The binder covers a broad surface of thiopurine S-methyltransferase from Oceanospirillaceae, made up of several β-strands and the loops and helices around them. This surface offers backbone groups for strand pairing, hydrophobic patches and scattered charges. All structures here are computed, and every statement about binding rests on a prediction for the interface, not on a measurement.

Target sequence: MLWLAEQGYQVVGVELSEIAAKDFFAENGLTADVTDQSINGSQFLLYQCHQCAISIWVGDFFKFETDVFDALYDRAALIALPESMRPAYLAHCQALLKNGSNGLIITVVYDQTLASGPPFSVQPEELTSLWSGPLVKAGEIELIEQEPRWKSKGLTSFKEQFWRW

Starting 66-residue minibinder: RLFLYRLSRGDFSLLLATADSEDLSLILPKNTDENSERIRLFPDRIEIDLRIAGEEFHFEFENASR

Predicted complex (target, then binder):
């Protein structure tokens, strides 16, 4: 987050925990103004960094709403969620995107009878059933030889897959 | 812990969704010779460059609403 702001980007985060937001500023030697905000009837705290273009919203992600985005990049977020939360998560991401948006979602695929998440396995069939727009598999990479923890559980395959639109 | 960031440059905005947890550290990029992640936001496009286990991937998205 701080590195991106140093490149001149405006960075806005959403956190569920005020502790995580406070830890970010403390760990980086930064200070922030904190204000109360209401979005869709849900209470948020807004941390605005004094030193750079970083803002952190603390509150319920599923109530967070802002100006729509042109694109989505999801890495390690979707696969961090248990199966029951993924439909609502993806629907909310789509609601935050403009019509005709672009994006990249990165999933992992492995045999969940042998290992459990997080990271959770999100099969292509699940992703395509939950995402209402077109998806194209842009690539994948086999990582089982770089994952001794997973290999020791009997997995013969652990892939990252790249899905774009 | 789920993180959502708005990255903006000019009229172009990116929703960056990620998580921070020890369970996910094995798949999250670290800036090393073998693993890296770079996101560059331009007024007219987004470029994402990944190195994963030494292999390179490049993705580019244009801002068509312009």
């Amino acid at each position: 987050m701080l590195w991106l702001a140093e490149q001149g980007y405006q960075v806005v985060g959403v956190e569920l925990s005020e502790i995580a937001a406070k830890d970010f500023f403390a760990e980086n030697g930064l200070t922030a103004d904190v204000t109360d905000q209401s979005i869709n009837g849900s209470q948020f705290l807004l941390y605005q960094c004094h030193q750079c273009a970083i803002s952190i919203w603390v509150g319920d992600f599923f109530k967070f709403e802002t100006d729509v985005f042109d694109a989505l990049y999801d890495r390690a977020a979707l696969i961090a969620l248990p199966e029951s939360m993924r439909p609502a998560y993806l629907a909310h991401c789509q609601a935050l995107l403009k019509n005709g948006s672009n994006g990249l979602i990165i999933t992992v695929v492995y045999d969940q009878t042998l290992a459990s998440g997080p990271p959770f396995s999100v099969q292509p069939e699940e992703l395509t059933s939950l995402w209402s727009g077109p998806l194209v598999k842009a690539g994948e990479i086999e990582l089982i030889e770089q994952e001794p923890r997973w290999k020791s559980k009997g997995l013969t395959s652990f892939k990252e897959q790249f899905w774009r639109w | 812990r789920l993180f959502l960031y708005r990255l903006s440059r000019g009229d172009f905005s990116l929703l960056l969704a990620t998580a921070d947890s020890e369970d996910l550290s094995l798949i999250l990029p670290k800036n090393t010779d073998e693993n890296s992640e770079r996101i560059r936001l331009f007024p007219d496009r987004i470029e994402i460059d990944l190195r994963i286990a030494g292999e390179e991937f490049h993705f580019e998205f244009e801002n068509a609403s312009r």

In the starting model, the binder's first strand pairs with target Gln10, Val12 and Val14, and its second with the target segment from Asp70 to Arg75. The following loop reaches target Pro118 and Pro119, and three more strands cover target Tyr73, Leu104, Ile141 and Phe162. Each round makes substitutions in the parent, the best binder so far, and is compared with it.

Round 1 introduces F3R/L16Y/L26Q. In the parent, Phe3 of the first strand lies against target Glu15, Leu16 of the second against target Tyr73, and loop residue Leu26 against target Arg149. Computed binding goes up, and the variant becomes the parent. Binder Arg3 forms a salt bridge with Glu15, Tyr16 keeps the contact with Tyr73, and Gln26 only grazes the target. Matching an acidic side chain with a basic one plausibly helps, although no substitution is tested alone.

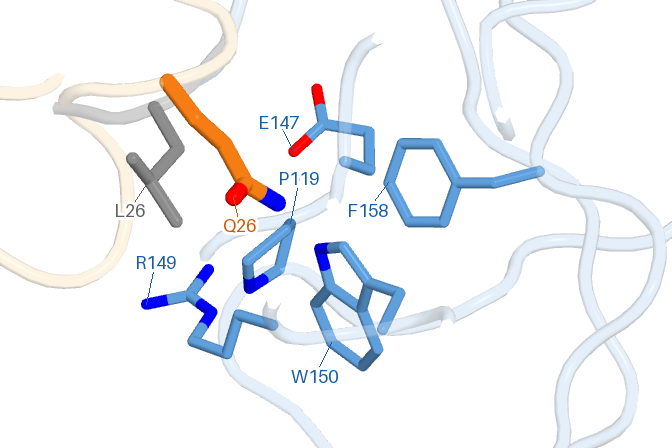
L26Q near target Glu147, Arg149 and Trp150, with the old side chain gray, the new one orange and target residues blue. The close-ups each come from a single predicted structure, whose polar contacts are dashed; some don't hold up in repeat predictions, and the text doesn't count them.

Round 2 tests R6A/S8T/L24E. Binder Arg6 pairs with target Val12, touches Phe69 and hydrogen-bonds to the Asp67 backbone. Binder Ser8 bonds to target Gln10, and loop residue Leu24 rests on target Ala80, Pro118 and Pro119. Predicted binding is weaker, so the parent stays. Strand pairing survives, but the side-chain bonds to Asp67 and Gln10 disappear and Glu24 finds no lasting partner. A carboxylate probably suits the nonpolar proline patch poorly, though the other changes may contribute.

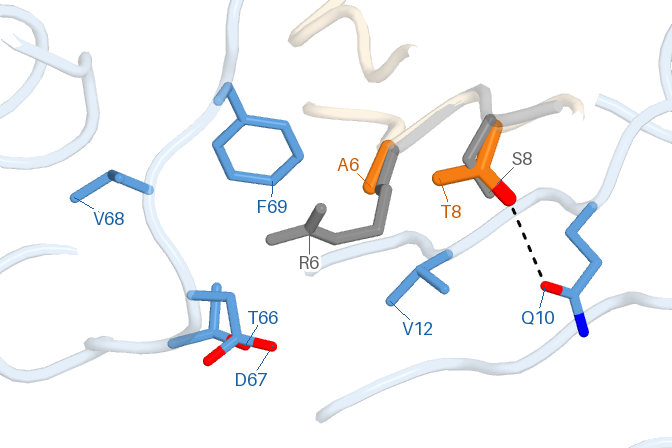
R6A and S8T beside target Gln10, Val12, Asp67 and Phe69.

In round 3, E62P replaces a fifth-strand glutamate whose backbone hydrogen-bonds to target Asn102. The substitution is predicted to be tolerated, with no gain, and is not kept. Proline, which has no amide hydrogen, makes only marginal contact with Asn102, suggesting that the bond matters little.

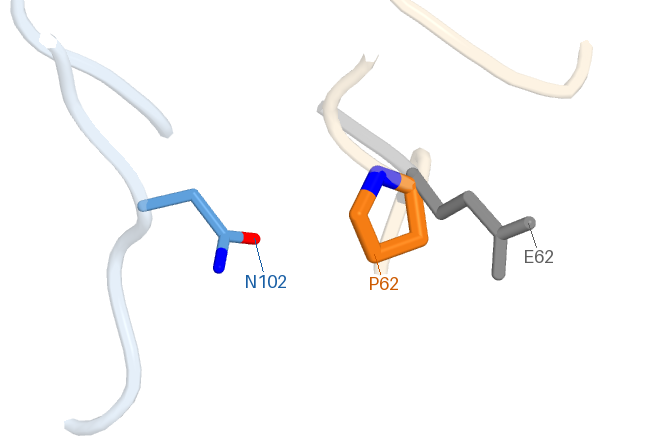
E62P next to target Asn102.

Round 4 makes A17F in the second strand, where the alanine pairs with target Tyr73 and Arg75 and sits against Asp74. Computed binding goes down, and alanine is retained. The new ring reaches target Phe61, Leu72, Ala77, Tyr89 and Cys93, but binder residues 17 and 18 both lose their hydrogen bonds to the Arg75 backbone. The added bulk appears to cost more in strand pairing than it returns in hydrophobic contact.

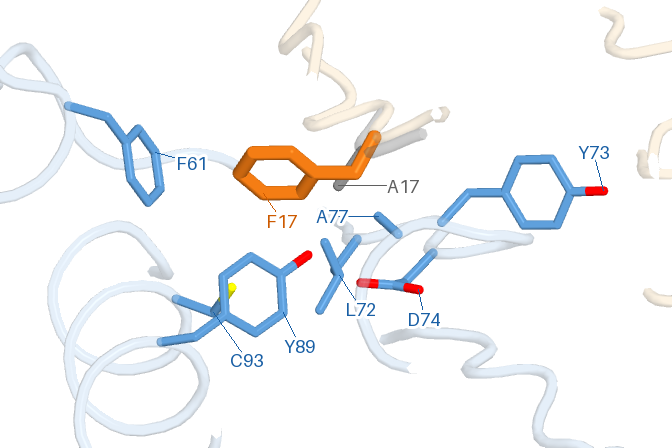
A17F among target Phe61, Leu72, Asp74, Tyr89 and Cys93.

In round 5, I52V shortens a fourth-strand side chain that touches target Ile141, Leu143 and Phe162. Predicted binding is about the same, and the parent stands. Valine keeps the first two contacts while binder Leu50 picks up Phe162, which may compensate for the smaller side chain.

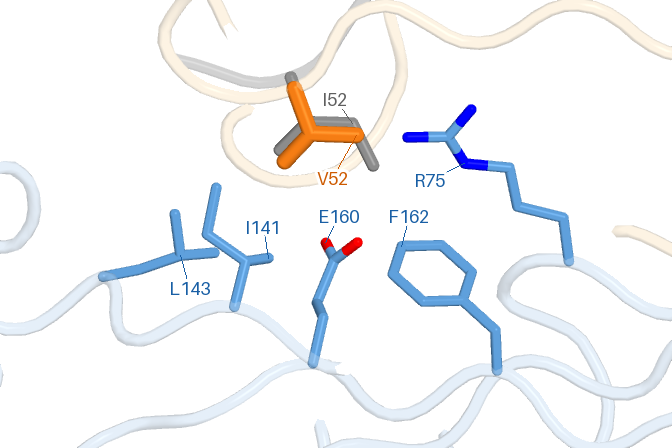
I52V with target Ile141, Leu143 and Phe162.

Round 6 combines S8T/D23A. Binder Ser8 bonds to target Gln10 through both backbone and side chain, and loop residue Asp23 leans on target Pro118. The pair is predicted to be tolerated but is not carried forward. Thr8 loses the bonds to Gln10, while Ala23 still meets Pro118. Neither those bonds nor the charge at position 23 seems essential.

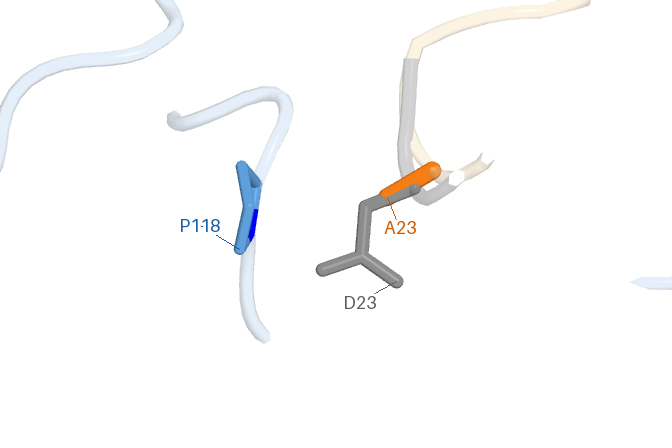
D23A beside target Pro118.

Round 7 brings L4F/D11G. Binder Leu4 pairs with target Val14 and packs against both it and target Phe61, while loop residue Asp11 just brushes target Asp70. Predicted binding is stronger, and both substitutions enter the parent. Phe4 preserves the leucine's contacts and extends to target Tyr89, which binder Leu2 gives up. The ring may fill this aromatic pocket better, while glycine may ease the turn or remove repulsion near Asp70. Their contributions cannot be separated.

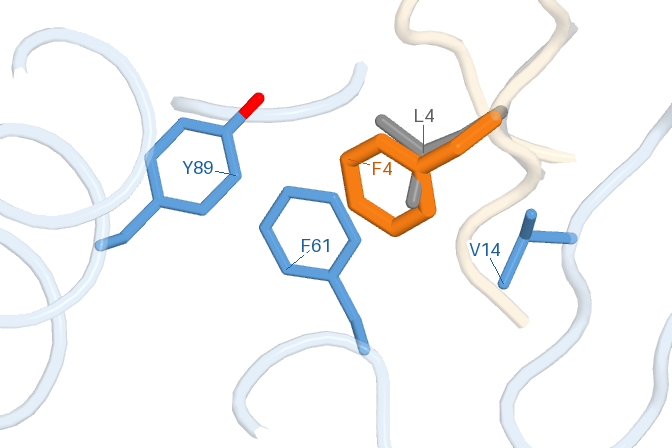
L4F with target Val14, Phe61 and Tyr89.

In round 8, E55R reverses the charge of a fifth-strand residue lying on target Ile141. Computed binding holds level, so the parent is unchanged. Arginine makes the same contact, probably through the aliphatic stem that both side chains share.

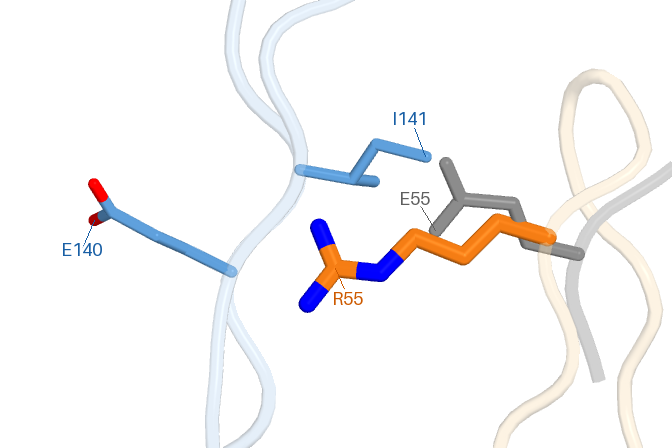
E55R near target Glu140 and Ile141.

Round 9 tests F12W at the start of the second strand, where the phenylalanine covers target Asp70. The larger ring is predicted to be tolerated, without benefit, and is not adopted. It also covers Asp70, while neighboring binder Ser13 trades hydrogen bonds to that residue for contact with target Phe69. These changes may roughly cancel.

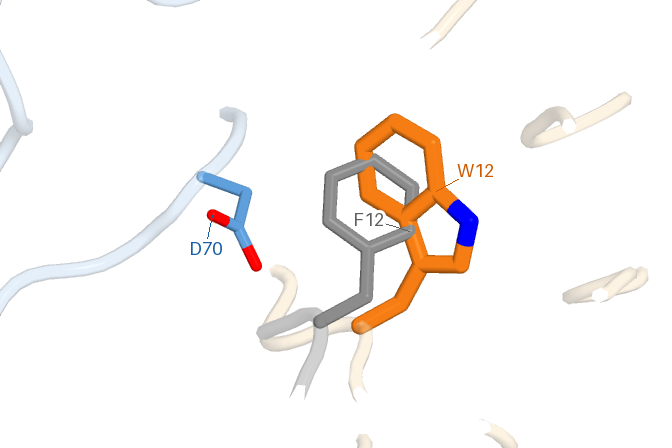
F12W against target Asp70.

Round 10 makes L15Y. This second-strand leucine packs among target Phe69, Leu72 and Leu96, and its backbone pairs with target Ala71 and Tyr73. Computed binding goes down sharply, and the variant is discarded. Tyr15 has no stable contact with the target, the binder shifts position, and the salt bridge from binder Arg3 is lost. The nonpolar site probably cannot accommodate a longer, rigid side chain ending in a hydroxyl.

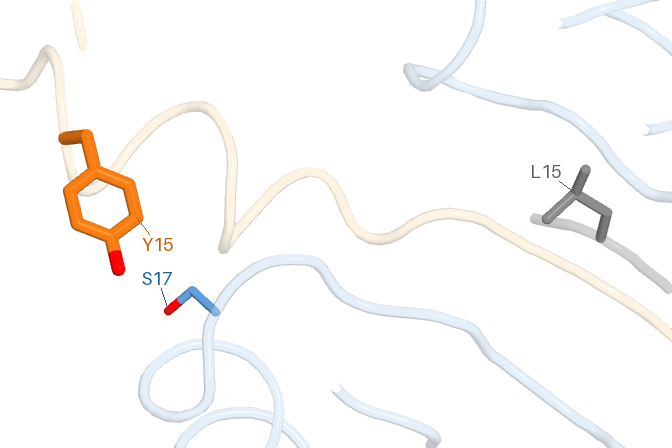
L15Y and target Ser17, with the old binder superimposed on the new pose.

In round 11, L7T alters a first-strand leucine that contacts Leu4 in a target helix. Predicted binding is much weaker, and the parent stays. The binder moves, Thr7 lies against target Tyr9 instead, and binder Arg6 loses its hydrogen bonds to target Val12 and Asp67. Leucine's reach and hydrophobicity may help hold the first strand in place in a way that the short, polar threonine cannot.

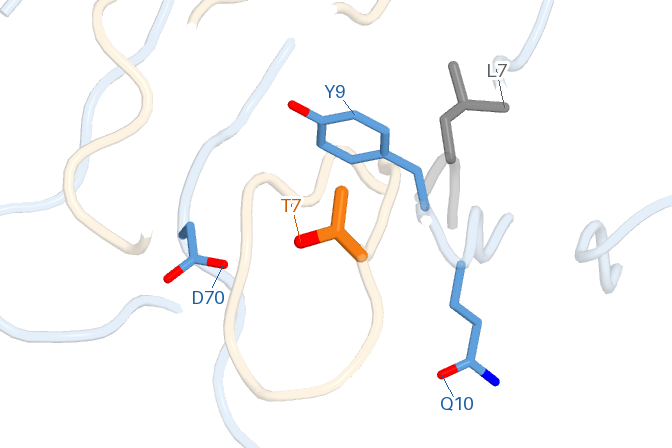
L7T near target Tyr9, Gln10 and Asp70, with the old binder overlaid on the new pose.

Round 12 combines R6A/I27V/N31E. Binder Arg6 contacts target Val12, Asp67 and Phe69. In the loop, Ile27 makes a backbone hydrogen bond to target Arg75 and touches Ile79, Pro119 and Phe158, while binder Asn31 has no consistent partner. Computed binding is essentially unchanged, and the set is dropped. Ala6 keeps the strand pairing and Val27 the hydrophobic contacts, which may explain the tolerance, but the bonds to Asp67 and Arg75 are absent. Binder Glu31 remains unengaged.

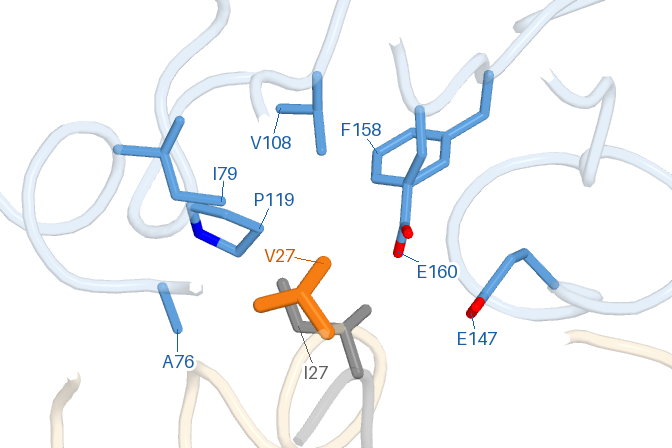
I27V among target Ile79, Pro119 and Phe158.

Round 13 applies I27V alone, to the same isoleucine bonded to target Arg75 and nestled against Ile79, Pro119 and Phe158. It is predicted to be advantageous and joins the parent. Val27 retains all of these partners except Pro119, which binder Gln26 now touches. The smaller residue may let the loop settle better, although the contacts give no clear explanation. Comparison with round 12 suggests that R6A, N31E or both offset the benefit there.

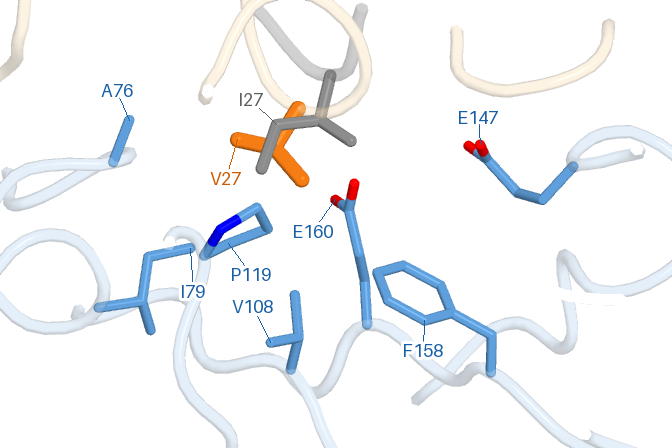
I27V with target Ala76, Ile79, Pro119 and Phe158.

Round 14 introduces R1L/L2W/F57E. At the binder's N-terminus, Arg1 touches target Ala20 and Leu2 touches target Ala77 and Leu81, while fifth-strand Phe57 spans target Ile141 and Phe162. The combination is predicted to be damaging and is set aside. Leu1 disengages, Trp2 lies against target Phe62, Leu81 and Met85, and Glu57 keeps only Phe162. Binder residues 3 to 5 also lose some packing. Either crowding by tryptophan or a charge on the hydrophobic patch could be responsible.

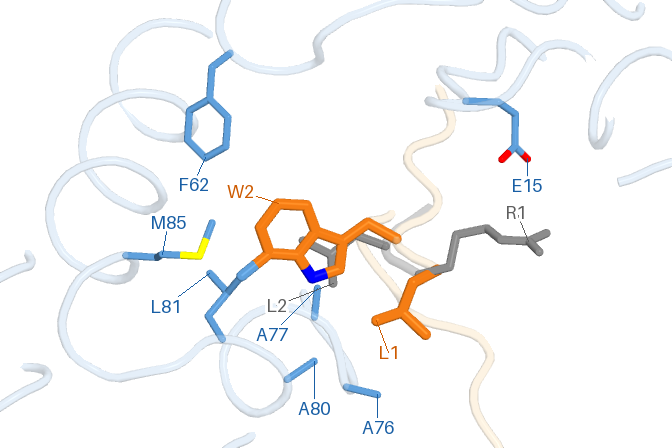
R1L and L2W near target Phe62, Ala77, Leu81 and Met85.

In round 15, D23A/E62P changes the loop aspartate on target Pro118 and a fifth-strand glutamate that now only skims target Asn102. Predicted binding is neither stronger nor weaker, and the parent is retained. Both new residues make only glancing contact, consistent with the peripheral roles suggested by rounds 3 and 6.

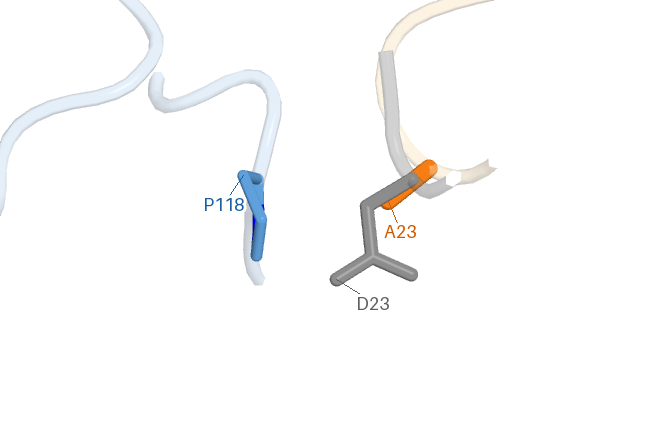
D23A next to target Pro118.

Round 16 tests L15I/Y16W/F59Y. Binder Leu15 occupies the site formed by target Phe69, Leu72 and Leu96. Binder Tyr16 touches target Leu4 and Tyr73, and fifth-strand Phe59 covers target Leu104 and Phe162. Computed binding goes down steeply, and none of the three is kept. Tyr59 stays on its patch, but the pose changes so that Ile15 pairs with target Val12 and Trp16 with target Val12 and Val14, formerly partners of the first strand. As in round 10, replacing Leu15 accompanies a rearrangement, so its shape may matter, though the bulky Trp16 is also a candidate.

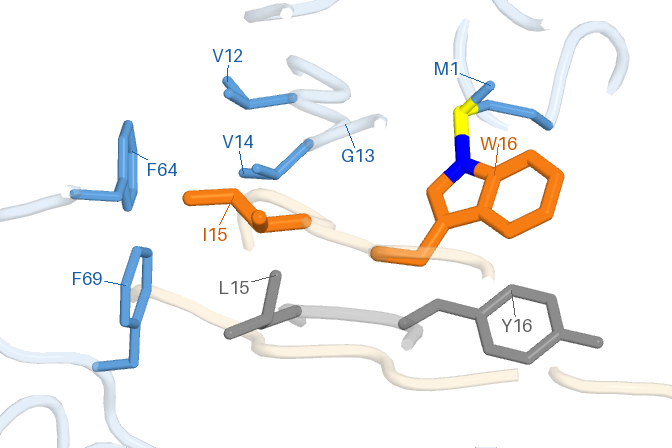
L15I and Y16W near target Met1, Val12, Val14 and Phe69, with the old binder superimposed on the new pose.

Round 17 makes S8T/E55R/E60V. In the parent, Ser8 lightly touches target Tyr9 and Gln10, Glu55 rests on target Ile141, and the backbone of fifth-strand Glu60 bonds to target Arg164. Together they are predicted to be tolerated, leaving the parent in place. Each new residue repeats the old contacts, which apparently depend little on these side-chain differences.

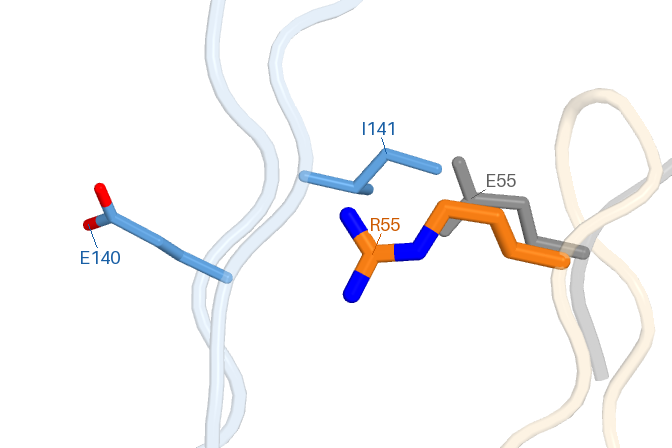
E55R beside target Glu140 and Ile141.

In round 18, S65Q lengthens a residue near the binder's C-terminus that scarcely reaches target Lys98. Computed binding stays about level, and serine is kept. The glutamine makes no persistent contact, so this tail position probably contributes little.

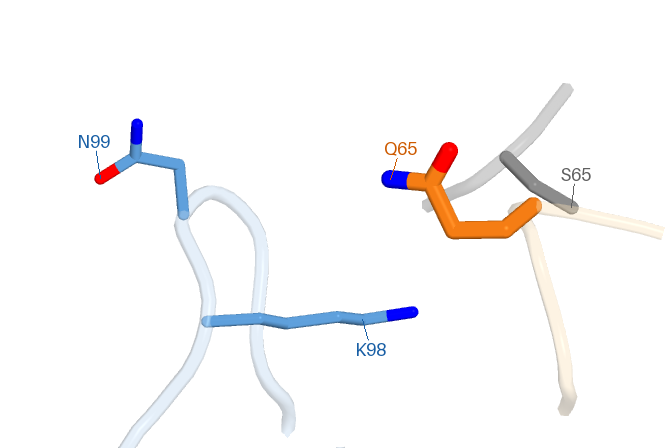
S65Q near target Lys98 and Asn99.

Round 19 combines R3M/L7F/L41Q. Binder Arg3 forms the salt bridge with target Glu15, Leu7 meets target Leu4, and third-strand Leu41 both packs against and hydrogen-bonds to target Tyr9. The set is predicted to be severely damaging and is rejected. In the altered pose, Met3 pairs with target Tyr73 and Phe7 with target Asp70, placing the first strand on the second strand's former partners, while Gln41 touches target Leu4. Losing the salt bridge and both leucines may remove features that position the strands, but no single cause is isolated.

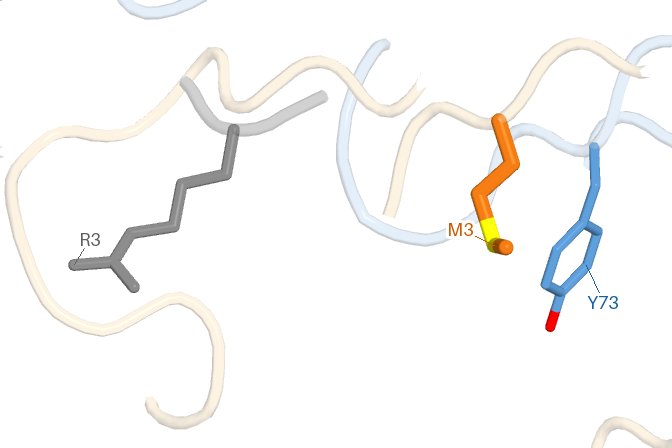
R3M and target Tyr73, with the old binder overlaid on the new pose.

The best design overall is the parent established in round 13. It carries F3R/L4F/D11G/L16Y/L26Q/I27V, and its predicted binding is much stronger than that of the starting design, with a confidently modelled interface.

Final sequence: RLRFYRLSRGGFSLLYATADSEDLSQVLPKNTDENSERIRLFPDRIEIDLRIAGEEFHFEFENASR

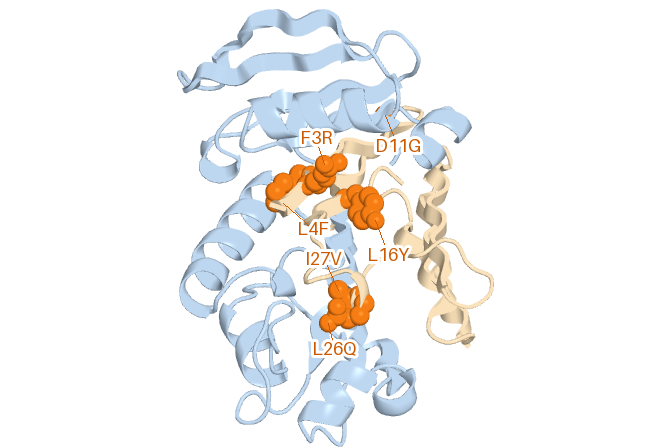
The final complex, with the target pale blue, the binder pale orange and side chains that differ from the start as orange spheres.

The predictions favor a binder that pairs its first strand with target Val12 and Val14 and its second with target Asp70 to Arg75, using side chains that preserve this arrangement. These include leucine at binder position 15, against target Phe69, Leu72 and Leu96, and leucine at position 7, against target Leu4. Every variant that replaces either one shifts the pose and has much weaker predicted binding. Position 17 does better with a small alanine than with phenylalanine. Arginine at position 3, opposite target Glu15, and phenylalanine at position 4, beside target Phe61 and Tyr89, belong to favored combinations, while valine at position 27 is the only gain shown by a single substitution.

Elsewhere, the models favor keeping nonpolar side chains over nonpolar target surface: binder Leu24 on Pro118 and Pro119, and binder positions 52, 57 and 59 across Leu104, Ile141, Leu143 and Phe162. Glutamate at 24 or 57 and tryptophan at 2 are best avoided, with the caveat that each appears only alongside other substitutions. The changes tried at binder positions 8, 12, 23, 55, 60, 62 and 65 can be accommodated, but offer no predicted gain.